# A minibinder against a Ferroplasma protein

The starting design is a helical minibinder of 94 residues. It lays helix 3 across its target, with support from helix 1 and a small contribution from helix 2.

Starting design: DEEEEEIEMFELLLEIIAELMKKFMKKFRETTDPTEKREYLNNLQIILRILRRLFRRVLRRGNSPDAIRLAASIDEVIRFLRRFLKEQKDKSSQ

The target is the integron-associated effector binding protein domain-containing protein of Ferroplasma sp. Type II.

Target: MRYLIDTDVKLIGLKSPDGPVSAGKTFDNLERKLLSLKGRKFYGLSKLEGDNLTYFACVKVQEEDASKLGLQEIVLPKGEYEREVIVDWEEHIDQISEQFEKMESKNIVDPQRFFVEYYRSRKELILMVPIK

Computed backbone of the complex, before any changes:
């Protein structure tokens, strides 16, 4: 389903040191650096750059100064995305990559923007693929 | 206790497999010899099969937060490698 992000989304987070391999530990580290987890919704951003898969674990910025928390600023760019939802995602982890591949096969992917895993709730994982 | 040790072992295995994957991808990029390029791609296909087997074992063994996060990480690595292999296969076929 086509989805328009009409304004850049400001995030703060951490780059995973070993790409997707250390993604889970990077979310744990992010949680420890945040002042509060109340109301925070987590994002996983990934992009293939040459031979490297870059991965960021993020939250939307609120009133924080990222540098004071030891976090970096990341922008989720505005533009067109294809968006799908996985319900009860913890029980369907094997479907995440399959769903991204389906979304990729139906679209012309914009290689300059991130693939998005938006953990909207404990039950809903939103996947977004940047499209031209 | 035993579940925690098993998940830690699976994490170590993923790290080892991922390092080998990155080594073969690097060597593939650096070589100009078509035979060597093909051998490195074959090795990466083997790594993909190993990753899929590890993934299934992690999914079968645990529902803890650590196991879920590890499963998600393995799934991401599989997606990355499959995309890499598909792109290289398309180039060599054309």
């Amino acid at each position: 389903m086509r989805y328009l992000i009409d304004t850049d989304v400001k995030l703060i987070g951490l780059k995973s040191p070993d790409g997707p391999v250390s993604a889970g530990k990077t979310f744990d580290n992010l949680e420890r650096k945040l002042l509060s987890l109340k109301g925070r919704k987590f994002y996983g951003l990934s992009k293939l750059e040459g031979d490297n898969l870059t991965y960021f674990a993020c939250v939307k910025v609120q009133e924080e100064d990222a540098s004071k928390l030891g976090l970096q600023e990341i922008v989720l760019p505005k533009g067109e995305y294809e968006r799908e939802v996985i319900v009860d995602w913890e029980e369907h982890i094997d479907q995440i990559s399959e769903q991204f591949e389906k979304m990729e096969s139906k679209n012309i992917v914009d290689p300059q923007r991130f693939f998005v895993e938006y953990y909207r709730s404990r039950k809903e994982l939103i996947l977004m693929v940047p499209i031209k | 206790d035993e579940e925690e040790e098993e998940i830690e072992m699976f994490e170590l295995l993923l790290e080892i497999i991922a390092e080998l994957m990155k080594k073969f991808m690097k060597k593939f990029r650096e070589t100009t010899d078509p035979t060597e390029k093909r051998e490195y791609l074959n090795n990466l296909q083997i790594i993909l099969r190993i990753l899929r087997r590890l993934f299934r074992r992690v999914l079968r063994r645990g529902n803890s937060p650590d196991a879920i996060r590890l499963a998600a990480s393995i799934d991401e690595v599989i997606r990355f490698l499959r995309r890499f292999l598909k792109e290289q296969k398309d180039k060599s076929s054309q």

Helix 3 runs from target Ile93, past target Pro20 and Phe100, to target Leu48 and Phe115. Helix 1 rests on target Val21, and salt bridges surround these nonpolar contacts. All structures here are computed, so every effect on binding is a prediction and not a measurement.

Each trial modifies the running best, initially the starting design. Residues belong to the binder unless marked as the target's.

## Helix 3 and its neighbours

Q: Trial 1 makes p.Glu15Gln and p.Arg79Met. Glu15 forms a salt bridge with target Lys25, while Arg79 hydrogen-bonds to target Ser46 and lies against target Ser97 and Phe100. Is this a worse binder than the running best?

A: Yes, it is predicted to bind worse. Gln15 only grazes the target, and Met79 keeps the packing without the hydrogen bond. Arg69 also loses its bridge to target Glu31. This trial cannot tell which change matters.

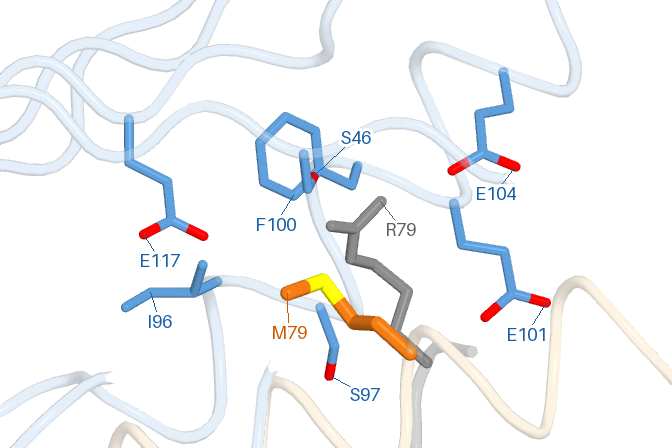
The p.Arg79Met swap, old side chain gray and new orange, with target residues including Ser46, Ser97 and Phe100 in blue. These views use one predicted model apiece and draw its polar contacts as dashes; the text goes by what most predictions agree on, which may be fewer bonds.

Q: Trial 2 makes p.Met25His and p.Ala71Tyr. Met25 has no consistent partner, and Ala71 sits against target Ile93. How well does the variant bind?

A: Probably far less well, and modelling finds no reliable placement for it. Tyrosine may be too large for alanine's space, though His25 could also contribute.

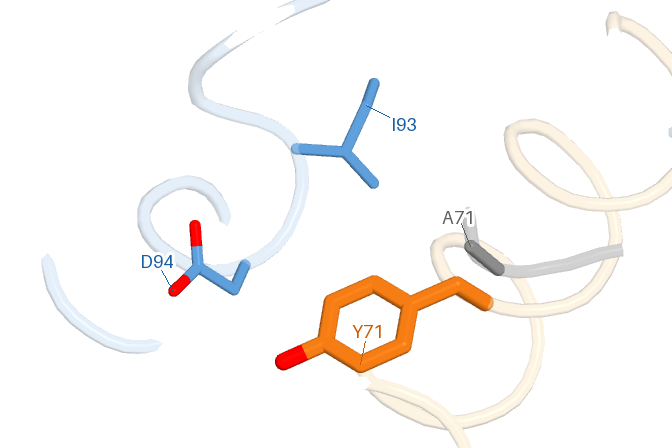
The p.Ala71Tyr swap beside target Ile93 and Asp94.

Q: Trial 3 introduces p.Phe55Asp and p.Arg79Ser. Phe55, on helix 2, covers target Ile93 and Asp94, and Arg79 meets target Ser46, Ser97 and Phe100. Is binding predicted to drop?

A: No, it is predicted to stay about level, and the starting design remains the running best. Asp55 touches only target Asp94, and Ser79 hardly reaches the surface. New contacts, including a hydrogen bond from Ser73 to the backbone of target Val21, may offset the losses.

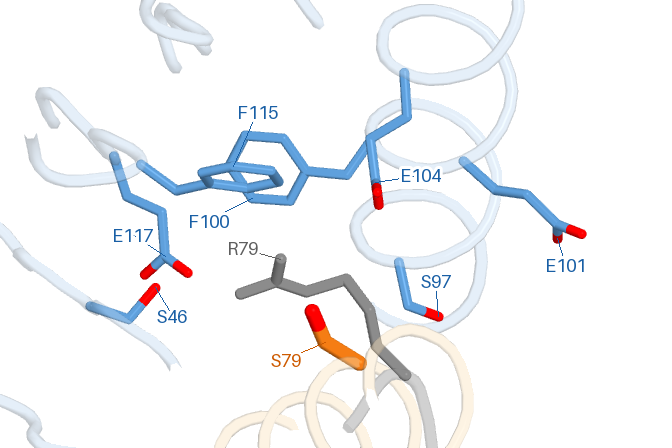
The p.Arg79Ser swap near target Ser46, Ser97 and Phe100.

Q: Trial 4 makes p.Phe80Met, replacing a ring that rests on target Leu48, Asp51 and Leu53. Could this boost affinity?

A: Yes, a boost is predicted, and this becomes the running best. Met80 keeps both leucines and reaches target Pro20, while Met25, Arg83 and Phe84 gain contacts. A flexible nonpolar chain seems to fit here better than a rigid ring.

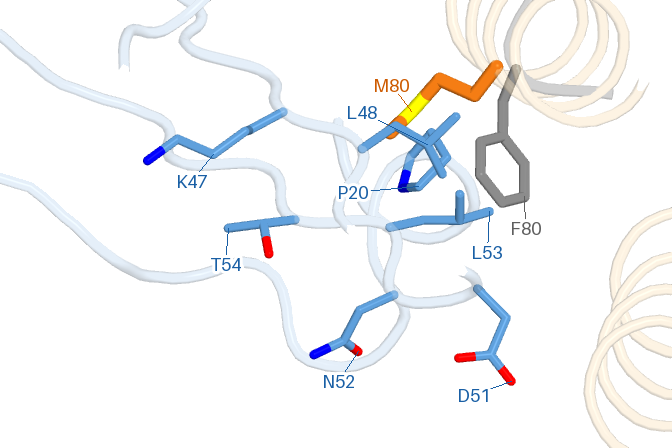
The p.Phe80Met swap among target Pro20, Leu48 and Leu53.

Q: Trial 5 makes p.Arg79Phe and p.Arg83Leu. Arg79 meets target Ser46, Ser97 and Phe100 and now bridges to target Glu117. Arg83 lies on target Phe115 and pairs with target Glu104. Is the result a worse binder?

A: No, it is predicted to bind better, and both swaps carry forward. Phe79 nestles against target Ser97, Phe100, Glu101 and Phe115, and Leu83 against target Leu48, Glu104 and Phe115. Glu76 gains a hydrogen bond to target Ser46. Covering this aromatic patch plausibly outweighs the lost salt bridges, though neither swap can be credited alone.

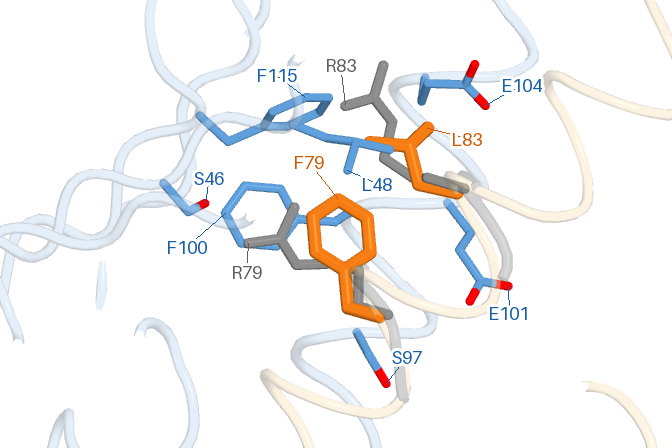
The p.Arg79Phe and p.Arg83Leu swaps with target Leu48, Phe100, Glu104 and Phe115.

Q: Trial 6 makes p.Glu76Ala and p.Leu83Val. Glu76 touches target Pro20 and Tyr55 and bonds to target Ser46, close to the like charge of target Glu117. Leu83 contacts target Leu48, Glu104 and Phe115. How well does this version bind?

A: Probably far less well, with no dependable pose in the model. Shortening both side chains may sacrifice packing and a hydrogen bond worth more than any relief from repulsion.

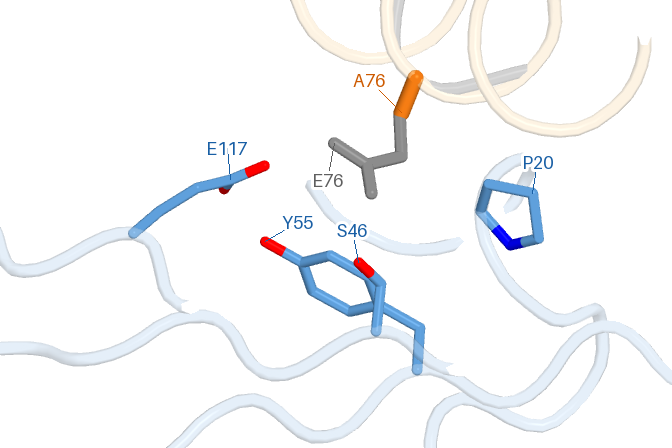
The p.Glu76Ala swap, laid onto the earlier design's pose, with target Pro20, Ser46, Tyr55 and Glu117.

Q: Trial 7 introduces p.Phe79Trp, where phenylalanine contacts target Ser97, Phe100, Glu101 and Phe115. Is binding predicted to drop?

A: Yes, it is predicted to drop, so Phe79 stays. Trp79 keeps the other partners, but neither it nor Arg82 packs against target Glu101. The larger ring may disturb the local fit.

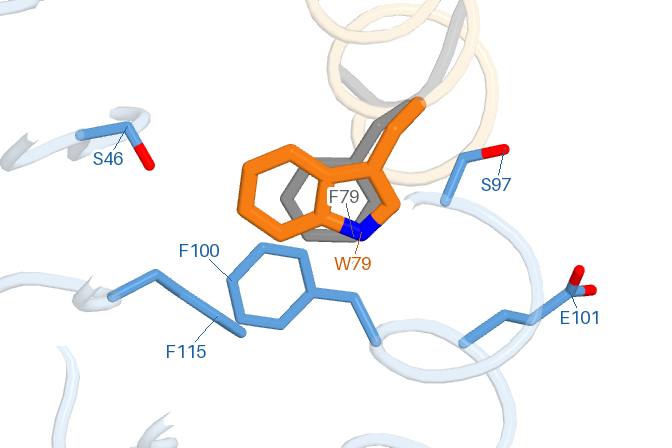
The p.Phe79Trp swap beside target Phe100, Glu101 and Phe115.

Q: Trial 8 makes p.Ile68Ala and p.Glu76Tyr. Ile68 leans on target Glu90 and Ile93, and Glu76 meets target Pro20, Ser46 and Tyr55. Could the pair strengthen binding?

A: No, predicted binding falls sharply, and the binder's position becomes uncertain. Ala68 may leave a gap, and Tyr76 may crowd its site. Both replacements of Glu76 fare badly, suggesting that glutamate fits specifically, but each comes with another swap.

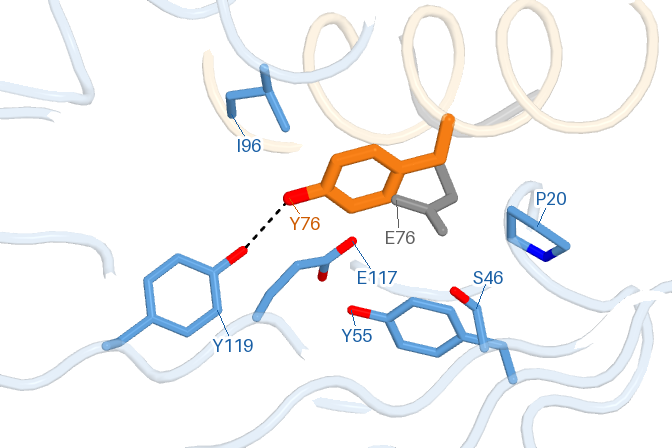
The p.Glu76Tyr swap among target Pro20, Ser46, Tyr55 and Glu117.

## The polar contacts

Q: Trial 9 makes p.Lys26Arg and p.Arg69Lys. Lys26, on helix 1, brushes target Asp51. Arg69, on helix 3, lies against target Gly24 and Asp28, bridging to the latter. Does this make a worse binder?

A: No, it is predicted to bind about the same, and neither swap is kept. Arg26 remains marginal, and Lys69 loses the packing but holds the bridge. Positive charge may be the main requirement at 69.

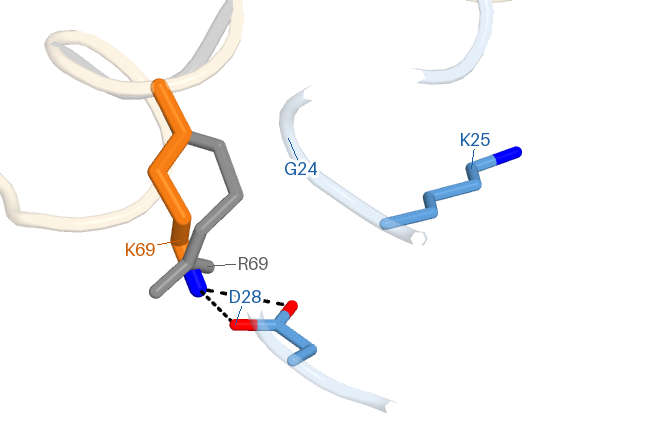
The p.Arg69Lys swap near target Gly24 and Asp28.

Q: Trial 10 makes p.Arg69Met and p.Asp75Ala. Arg69 pairs with target Asp28, and Asp75 hydrogen-bonds to both the side chain and backbone of target Ser97. How well does the binder hold on afterwards?

A: Less well, the model predicts. Met69 touches target Gly24 but cannot form a salt bridge, and Ala75 scarcely reaches target Ser97. Ser73 also loses its bond to the backbone of target Gly24. The missing polar links probably explain the decline, in unknown shares.

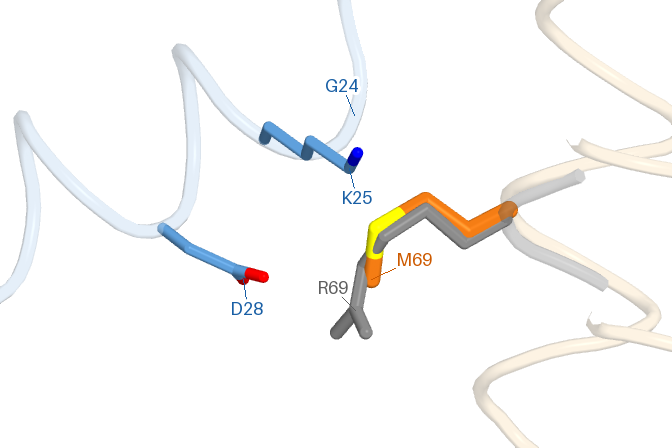
The p.Arg69Met swap near target Gly24 and Asp28.

Q: Trial 11 introduces p.Arg56His and p.Asp75Tyr. Arg56, on helix 2, makes no lasting target contact, while Asp75 bonds to target Ser97. Is binding expected to fall?

A: Yes, it is expected to fall steeply, and no trustworthy pose emerges. Tyr75 is the likelier cause, since it puts a bulky ring where a short carboxylate bonds closely to a target helix.

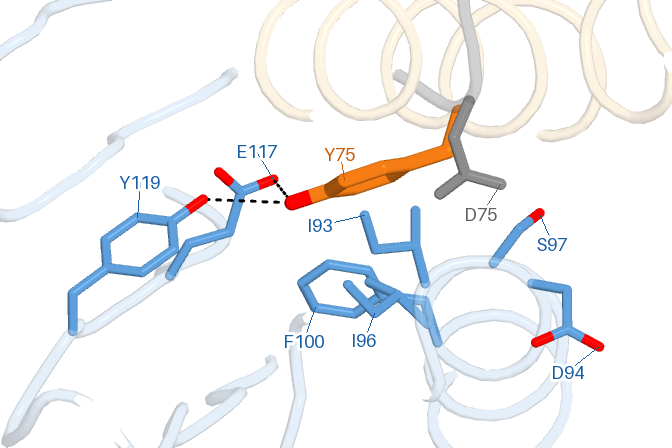
The p.Asp75Tyr swap among target Ile93, Ser97 and Phe100.

Q: Trial 12 makes p.Arg29Gln on helix 1, where arginine touches target Asp51 and pairs with its charge. Could this raise affinity?

A: No, predicted binding stays about level, and Arg29 remains. Gln29 keeps the contact without the charge, suggesting that this salt bridge to a target loop adds little.

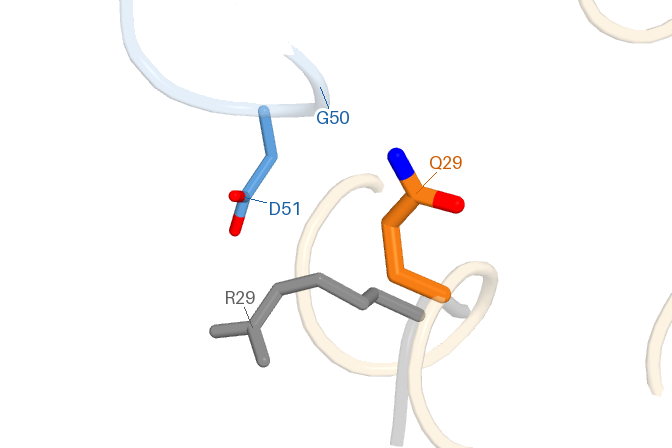
The p.Arg29Gln swap beside target Gly50 and Asp51.

Q: Trial 13 makes p.Met25Arg and p.Arg82Lys. Met25 now rests on target Asp51 and Leu53, and Arg82 bridges to target Glu101. Is this binder worse than the running best?

A: No, it is predicted to bind about equally, and the running best stands. Arg25 keeps target Leu53 and bonds to the backbone of target Asp51, while Lys82 preserves the bridge. Met80 and Phe84 lose some packing, so gains and losses may cancel.

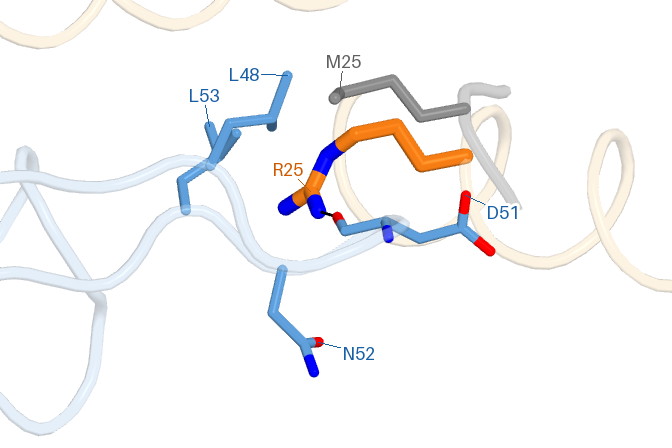
The p.Met25Arg swap near target Asp51 and Leu53.

## Target Val21 and the edges of the site

Q: Trial 14 makes p.Val77Thr and p.Gln88Lys, both on helix 3. Val77 sits against target Pro20 and Val21, and Gln88 has no regular partner. How well does this variant bind?

A: Better, by prediction, and both swaps join the running best. Thr77, shaped much like valine, keeps the packing and adds a hydrogen bond to the backbone of target Val21. Lys88 takes over from Arg29 in bridging to target Asp51, and Arg69 gains a bridge to target Glu31. Either swap, or both, could be responsible.

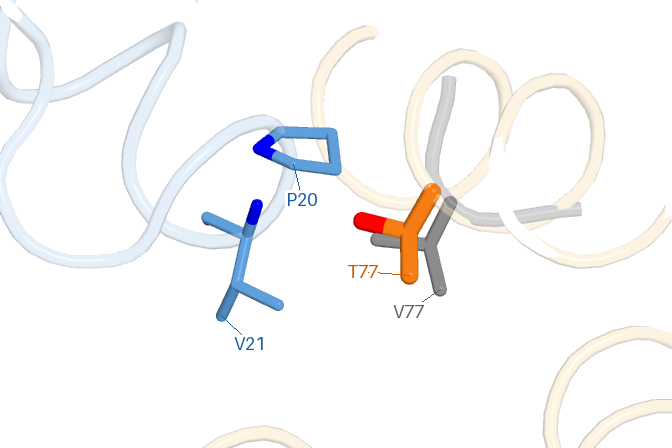
The p.Val77Thr swap beside target Pro20 and Val21.

Q: Trial 15 introduces p.Ile68His, where isoleucine lies against target Glu90 and Ile93. Is binding predicted to weaken?

A: Yes, it is predicted to weaken. His68 retains only target Ile93, and neighbouring Arg69 loses target Glu31. A branched nonpolar chain probably suits this surface better than a flat polar ring.

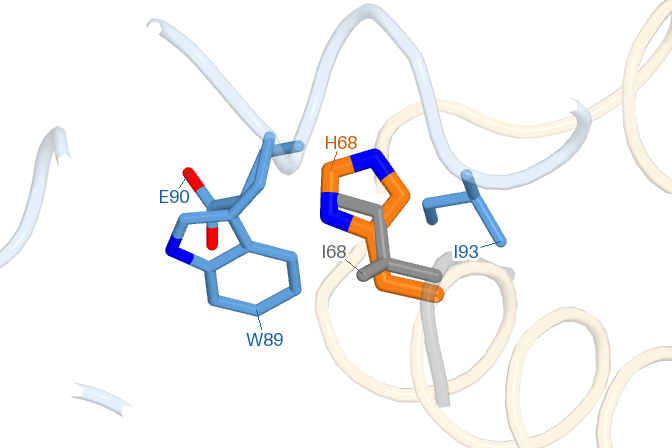
The p.Ile68His swap with target Trp89, Glu90 and Ile93.

Q: Trial 16 makes p.Met25Tyr and p.Arg69Glu. Met25 touches target Leu53, while Arg69 rests on target Gly24 and bridges to target Asp28 and Glu31. Could these swaps boost affinity?

A: No, a large loss is predicted, with no convincing bound arrangement. Glu69 would face acidic residues, making repulsion a likely cause, although the bulk of Tyr25 may also matter.

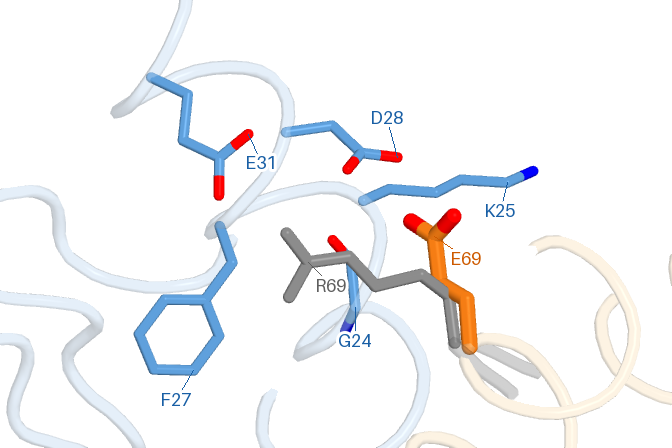
The p.Arg69Glu swap, laid onto the earlier design's pose, with target Gly24, Asp28 and Glu31.

Q: Trial 17 makes p.Glu15Gln and p.Arg56Lys. Glu15 pairs with target Lys25, and Arg56 has no steady partner on the target. Is the binder worse for it?

A: No, its computed binding is about the same, and neither swap is kept. Gln15 gives up the bridge and only skims target Asp18 and Val21, while Lys56 stays unengaged. The bridge appears dispensable.

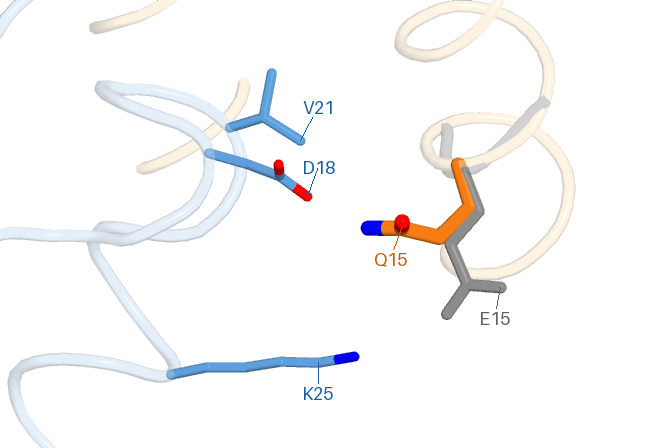
The p.Glu15Gln swap near target Asp18, Val21 and Lys25.

Q: Trial 18 makes p.Glu15Gln alone, again replacing the partner of target Lys25. How well does it bind?

A: About as well as before, the model suggests, so Glu15 stays. Gln15 makes no lasting contact, and water may compensate for the lost bridge. This points to p.Arg79Met as the cost in trial 1, though the background differs. The contacts do not explain that cost, since Ser79 gives up the same hydrogen bond in trial 3.

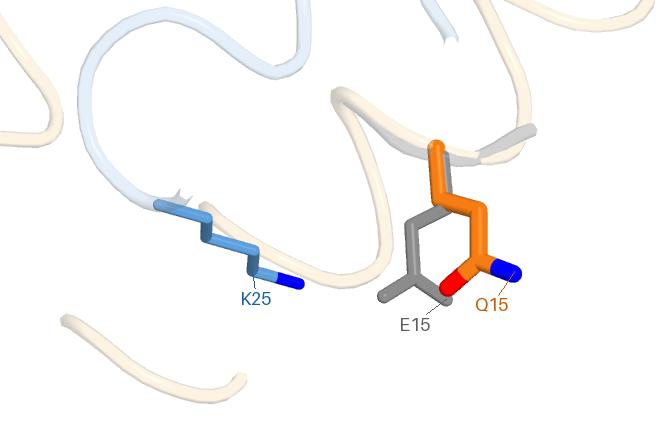
The p.Glu15Gln swap with target Lys25.

## The whole interface

The overall best design comes from trial 14 and carries p.Val77Thr, p.Arg79Phe, p.Phe80Met, p.Arg83Leu and p.Gln88Lys, all on helix 3. It is predicted to bind far better than the starting design, and its interface is modelled with confidence.

Final design: DEEEEEIEMFELLLEIIAELMKKFMKKFRETTDPTEKREYLNNLQIILRILRRLFRRVLRRGNSPDAIRLAASIDETIFMLRLFLKEKKDKSSQ

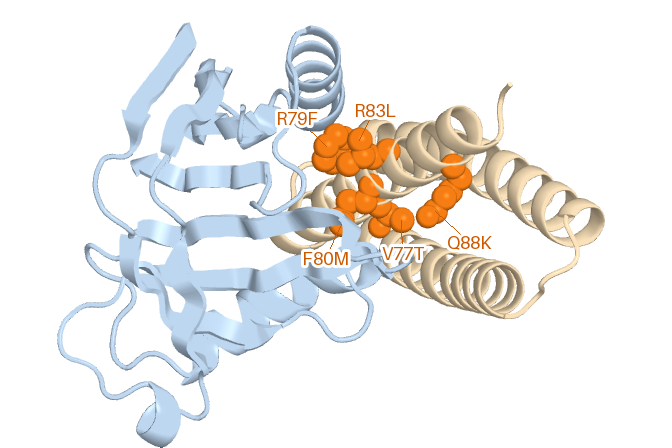
The final complex, target pale blue and binder pale orange, with side chains that differ from the start as orange spheres.

The predictions favor a helix 3 that covers target Leu48, Leu53, Phe100 and Phe115 with well-fitted nonpolar side chains: flexible methionine at 80, and phenylalanine at 79 together with leucine at 83. Near target Ile93, they favor keeping isoleucine at 68 and, less certainly, a small residue at 71.

The polar preferences rest on paired swaps and are more tentative. They are Asp75 for target Ser97, Glu76 for target Ser46, Thr77 for the backbone of target Val21, Lys88 for target Asp51, and a positive charge at 69 for target Asp28 and Glu31. The charges at 15 and 29 appear optional.

The predictions argue against tryptophan at 79 and histidine at 68, and probably against bulky rings at 71, 75 or 76, trimming 75 or 76 to alanine, and placing a negative charge at 69.